The target is a DUF2380 domain-containing protein from Corallococcus, possibly just one domain of it: MPSEVKRQKAMEEWAKRPKERHHIFPQAFKNHFDAKLIDIHQYVIAIDADLHRRIHRGAGGGPWNQDWQIFIDDQGQRGSREQHFDYASLMIQKYGLFGLTMTYWQQVDLAPIPVGD

The starting binder is a nanobody (VHH): QVQLVESGGGLVQAGGSLRLSCAASGRTYIILAMGWFRQAPGKERESVAAIKWVGGDTHYADSVKGRFTISRDNSKNTVYLQMNSLKPEDTAVYYCAAFTIEELVKGRGYAYWGQGTQVTVSS

Each chain is numbered sequentially, without an antibody numbering scheme. The starting nanobody sits on a largely hydrophobic surface. CDR1 meets target residues Arg81, Glu82, Phe85, Ser89, Ile92 and Phe98, CDR2 lies around target Gln93, and CDR3 reaches target Ile24, Tyr43, Ile45 and Phe98. All structures and binding effects here are model predictions, so experiments might disagree.

Every replacement is in the binder. Each mutant is built on and compared with the template, the best design so far.

The first mutant combines p.Leu32Phe in CDR1, p.Val54Ile in CDR2 and p.Ile101Leu in CDR3, and predicted affinity decreases sharply. In the template, Leu32 rests on target Ser89, Ile92 and Phe98, Val54 on target Ser89 and Leu90, and Ile101 among target Ile24, Tyr43, Phe85 and Ile92. The mutant has no reliable pose. This surface may be sensitive to shape, though no single replacement can be blamed.

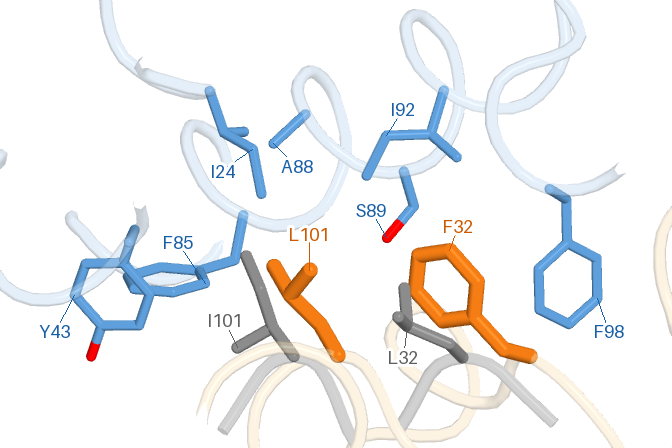
Binder p.Ile101Leu and p.Leu32Phe near target Tyr43, Phe85 and Ile92, with old side chains gray, new ones orange and target residues blue. These views use one predicted model apiece and draw its polar contacts as dashes; the text goes by what most predictions agree on, which may be fewer bonds.

In CDR3, p.Phe99Leu is predicted to be harmful. Phe99 lies against target Phe98 and Met102, whereas the leucine mutant cannot be placed with confidence. The broad, flat ring may supply packing that leucine lacks.

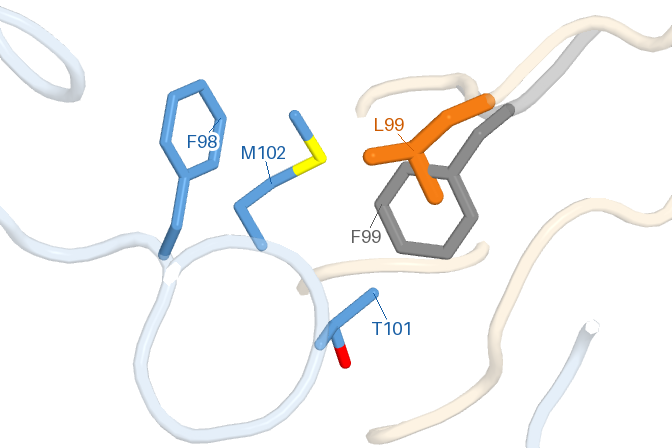
Binder p.Phe99Leu beside target Phe98, Thr101 and Met102.

Together, p.Leu32Met, p.Phe99Tyr and p.Val105Lys are computed to be highly unfavorable. No dependable pose emerges. Leu32 and Phe99 both touch target Phe98 in the template, and Val105 covers target Tyr43 and Ile45. Adding a hydroxyl and a charge to these nonpolar contacts could be costly, but the effects cannot be separated.

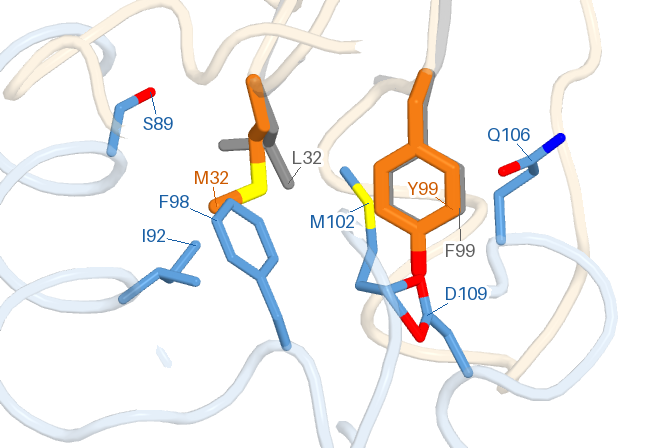
Binder p.Leu32Met and p.Phe99Tyr, laid onto the template's pose, near target Ile92, Phe98 and Met102.

With p.Ala33Tyr in CDR1, predicted affinity is essentially unchanged, and the template stays. Alanine makes no stable contact, while tyrosine reaches target Phe98. The binder also shifts, so accommodating the ring may offset the added contact.

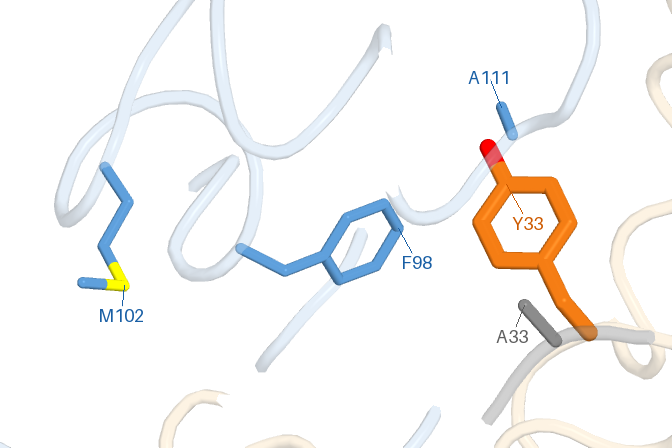
Binder p.Ala33Tyr near target Phe98 and Met102.

The CDR3 mutant p.Leu104Val underperforms in silico. Leucine spans target Ile45 and Ile92, but valine keeps only Ile45, and the pose moves. The shorter side chain apparently cannot bridge the two.

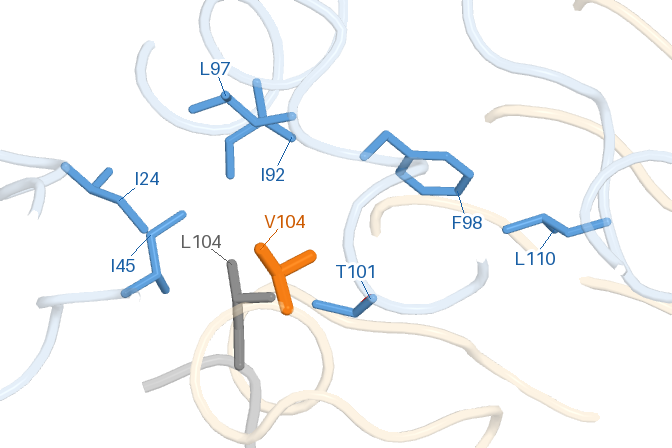
Binder p.Leu104Val among target Ile45, Ile92 and Phe98.

The replacement p.Ala33Leu is predicted to be helpful, and this mutant becomes the template. Like tyrosine, leucine reaches target Phe98, but it does so without moving the binder. A medium-sized hydrophobic side chain seems to fit the available space.

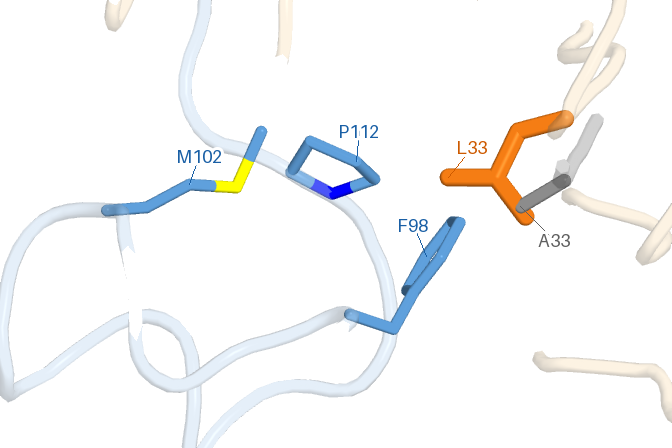
Binder p.Ala33Leu near target Phe98 and Met102.

A CDR1 mutant carrying p.Tyr29Leu, p.Ile30Phe and p.Leu32Gln scores far below the template. Tyr29 normally hydrogen-bonds to target Arg81 and leans on target Glu82 and Phe85, which Ile30 also touches. The mutant's pose is uncertain. Losing that bond, enlarging residue 30 and putting a polar amide beside target Ile92 could each contribute.

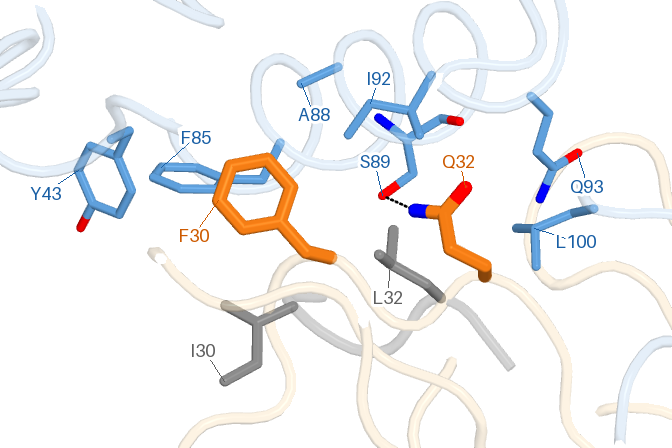
Binder p.Leu32Gln and p.Ile30Phe near target Phe85, Ser89 and Ile92.

On the Leu33 template, p.Phe99Leu is computed to be strongly unfavorable. The binder shifts, and Leu99 holds neither target Phe98 nor Met102. Evidently the extra packing from Leu33 does not substitute for the ring.

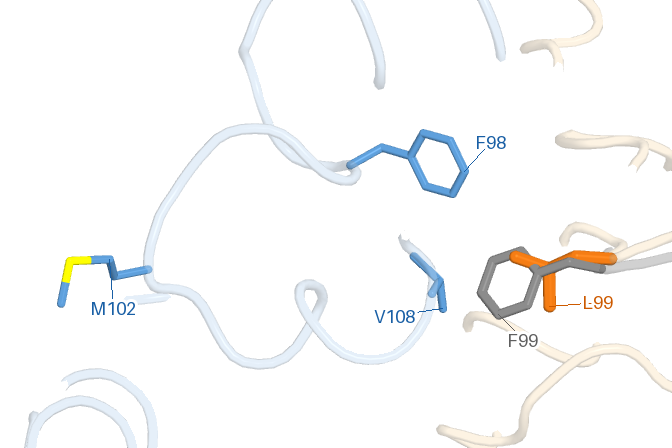
Binder p.Phe99Leu near target Phe98 and Met102.

The combination of p.Tyr29Lys, p.Thr58Ser and p.Val105Ala is predicted to be harmless but no improvement, so it is not kept. Lys29 only grazes target Phe85, Ala105 lets go of target Tyr43 and Ile45, and residue 58 stays out of contact. In the shifted pose, binder Arg27 leaves the like-charged target Arg81 and forms a salt bridge with target Asp86, while binder Thr28 hydrogen-bonds to target Tyr43 through backbone. These gains may balance the losses.

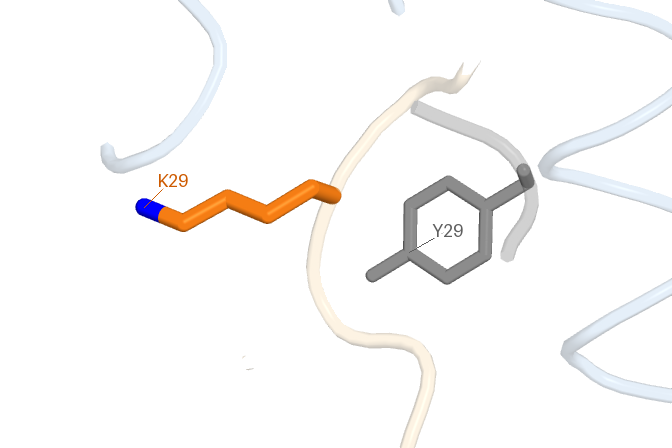
Binder p.Tyr29Lys, with the old binder laid onto the new pose and no target residue close enough to draw.

Predicted affinity increases with p.Lys52Met and p.His59Ile in CDR2 plus p.Arg108Gly in CDR3, and all three enter the template. Met52 keeps lysine's contacts with target Gln93 and Phe98 without bringing a charge to that ring. The pose adjusts: Ile59 and framework Ser47 now meet target Leu110, and Gly108 brushes target Ile113. More nonpolar contact is a plausible explanation, although the credit belongs to the set.

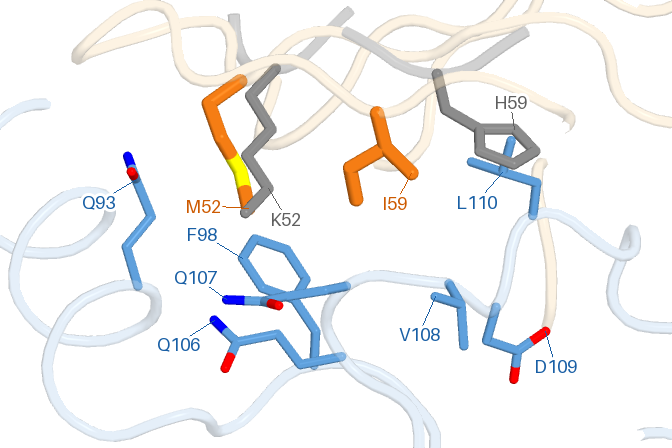
Binder p.Lys52Met and p.His59Ile near target Gln93, Phe98 and Leu110.

The mutant with p.Ile59Tyr, p.Phe99Thr and p.Ile101Val underperforms badly in silico. It alters the contacts with target Leu110, Phe98, Ile24 and Tyr43 at once, and no trustworthy pose results. Shrinking two CDR3 side chains may leave the hydrophobic surface poorly covered.

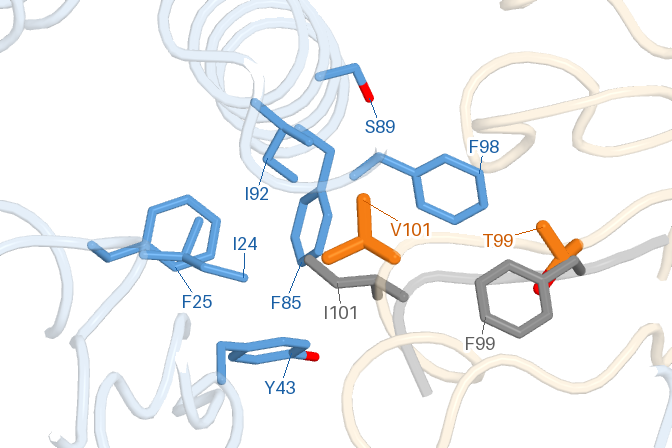
Binder p.Ile101Val and p.Phe99Thr near target Ile24, Tyr43 and Phe98.

Applied to the current template, p.Phe99Leu scores below it. Contact with target Phe98 disappears and the pose shifts. The same direction in three backgrounds strengthens the inference that the ring matters.

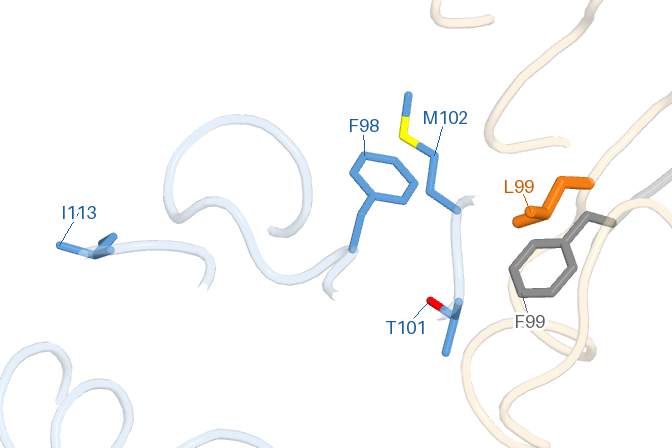
Binder p.Phe99Leu near target Phe98, Thr101 and Met102.

Combining p.Tyr29Met, p.Asp57Glu and p.Phe99Met is computed to be unfavorable. Met29 retains the packing around target Phe85 but loses the hydrogen bond to target Arg81. Met99 touches target Met102 instead of Phe98, and Glu57 makes no lasting contact. The shifted binder gains hydrogen bonds to target Gln106 and Asp109, which apparently do not compensate.

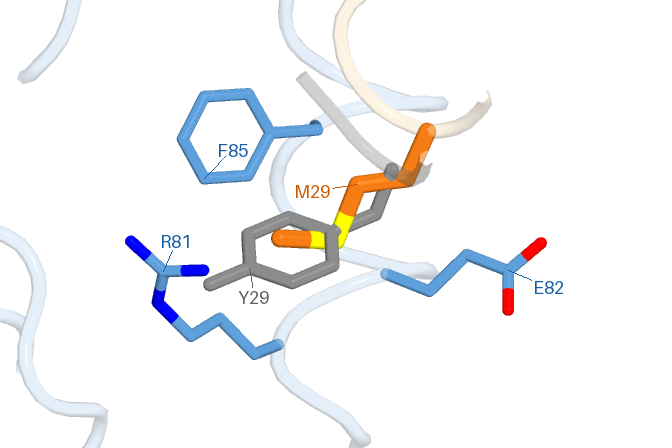
Binder p.Tyr29Met beside target Arg81, Glu82 and Phe85.

With p.Ile59Asp alone, predicted affinity decreases steeply. Residue 59 moves from target Leu110 to target Tyr104, and binder Ser47 also loses Leu110. A carboxylate is expensive to strip of water, which probably makes it a poor partner for these largely nonpolar side chains.

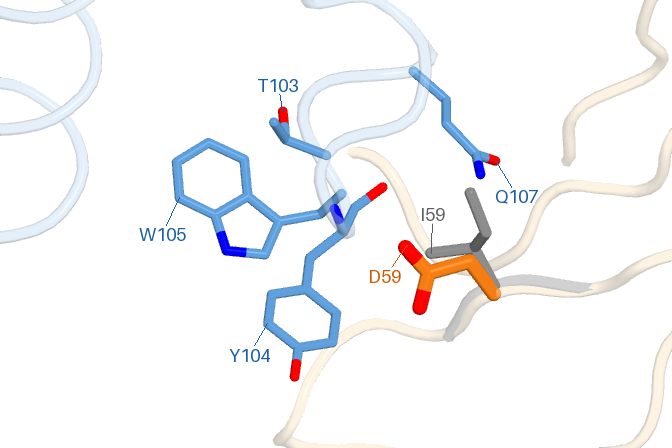
Binder p.Ile59Asp near target Tyr104 and Trp105, with the old binder laid onto the new pose.

The mutant carrying p.Arg27Lys, p.Gly55Ser and p.Glu103Asp outperforms the template in silico and replaces it. Gly55 only skims target Leu90, whereas Ser55 hydrogen-bonds to target Gln93, though binder Val54 loses its backbone bond there. Lys27, still positive, no longer sits near target Arg81, and residue 103 remains out of contact. As the pose shifts, framework Phe37 and Ser47 settle on target Trp105, and Ser47 bonds to the backbone of target Tyr104. Any of these changes might account for the gain.

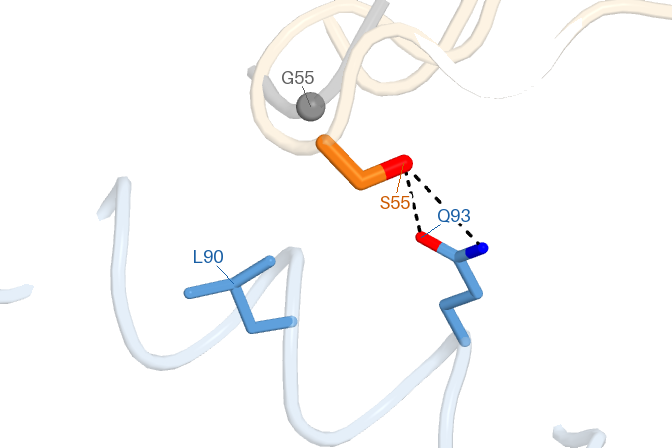
Binder p.Gly55Ser beside target Leu90 and Gln93.

The set p.Leu33Gly, p.Ile59Leu and p.Tyr110Pro is predicted to be harmful. Gly33 cannot reach target Phe98. Leu59 keeps the contact Ile59 now makes with target Trp105 and adds target Gln106. In CDR3, Pro110 still touches Trp105 but gives up tyrosine's hydrogen bond to it and its packing on target Tyr104. The losses at 33 and 110 are the likelier causes.

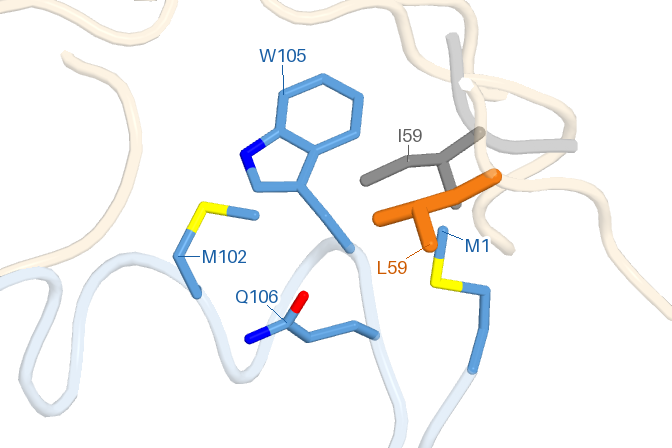
Binder p.Ile59Leu near target Met102, Trp105 and Gln106.

Predicted affinity decreases with p.Leu104Ile. Both isomers touch target Ile45, Ile92 and Phe98, so the contacts offer little explanation. Branching near the backbone, shared with valine, may fit less well, and binder Glu44 now lies near the like-charged target Glu4.

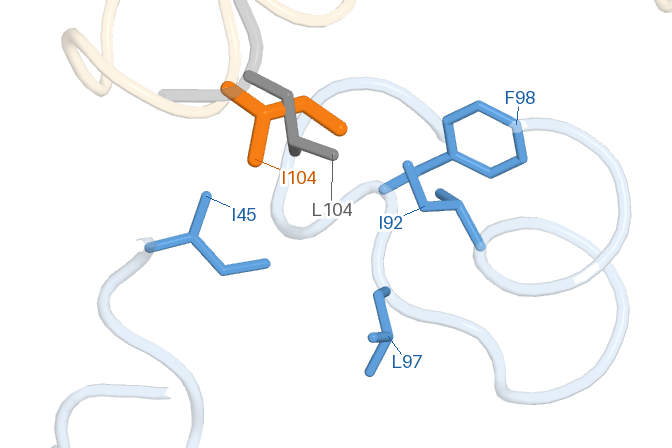
Binder p.Leu104Ile among target Ile45, Ile92, Leu97 and Phe98.

A mutant with p.Asp57Leu, p.Leu104Trp and p.Tyr110Ile scores far below the template. Leu57 drops the hydrogen bond Asp57 now makes to target Gln93, and Ile110 drops the one to target Trp105. Trp104 adds target Leu97, but binder Ile101 loses target Ile92. Crowding and lost polar contacts may both count.

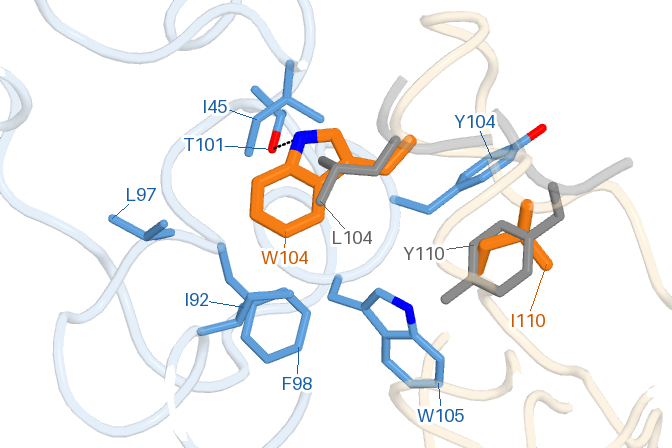
Binder p.Leu104Trp and p.Tyr110Ile near target Ile92, Leu97, Tyr104 and Trp105.

The replacement p.Tyr29Arg is computed to be very unfavorable. Arginine abandons target Arg81, Glu82 and Phe85 for a salt bridge with target Asp86. The binder shifts, and its Phe37 and Ser47 come off target Trp105. One new ion pair seems not to repay that disruption.

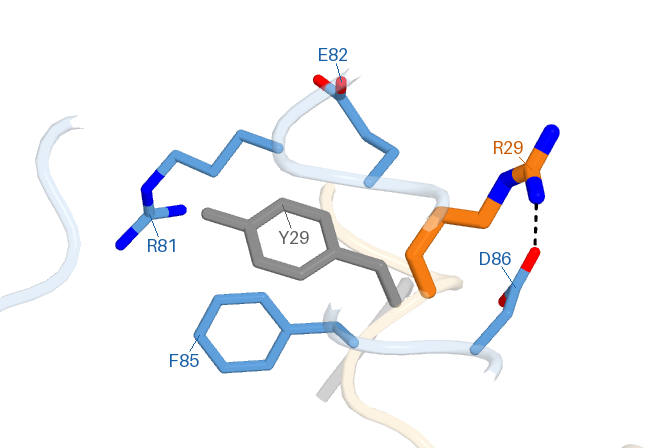
Binder p.Tyr29Arg near target Arg81, Glu82, Phe85 and Asp86.

The best design carries p.Arg27Lys, p.Ala33Leu, p.Lys52Met, p.Gly55Ser, p.His59Ile, p.Glu103Asp and p.Arg108Gly. It has a confidently modelled interface and far outperforms the starting nanobody in silico: QVQLVESGGGLVQAGGSLRLSCAASGKTYIILLMGWFRQAPGKERESVAAIMWVSGDTIYADSVKGRFTISRDNSKNTVYLQMNSLKPEDTAVYYCAAFTIEDLVKGGGYAYWGQGTQVTVSS

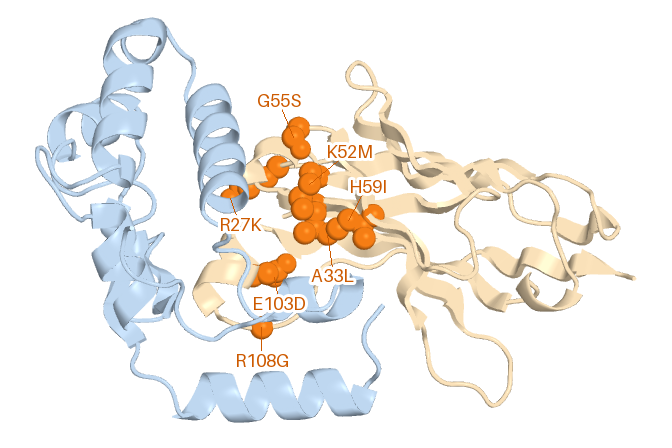
The whole final complex, with the target pale blue, the binder pale orange and side chains that differ from the start as orange spheres.

For this target, the predictions favor a closely fitted hydrophobic center. Target Phe98 is best served by an aromatic Phe99 and a medium-sized Leu33, accompanied by Leu32 and Met52. Binder Leu104 bridges target Ile45 and Ile92, and Ile101 covers target Ile24, Tyr43 and Phe85. Around target Trp105, the favored design offers a nonpolar Ile59, an aromatic, hydrogen-bonding Tyr110, and framework Phe37 and Ser47. At the rim, it pairs binder Tyr29 with target Arg81, and the small polar Ser55 and Asp57 with target Gln93.

The single replacements give the firmest predicted warnings: avoid leucine at binder position 99, valine or isoleucine at 104, aspartate at 59 and arginine at 29. Preferences drawn from combined mutants are more tentative. Overall, the predictions favor filling space beside existing hydrophobic contacts while preserving the rings and hydrogen bonds around them.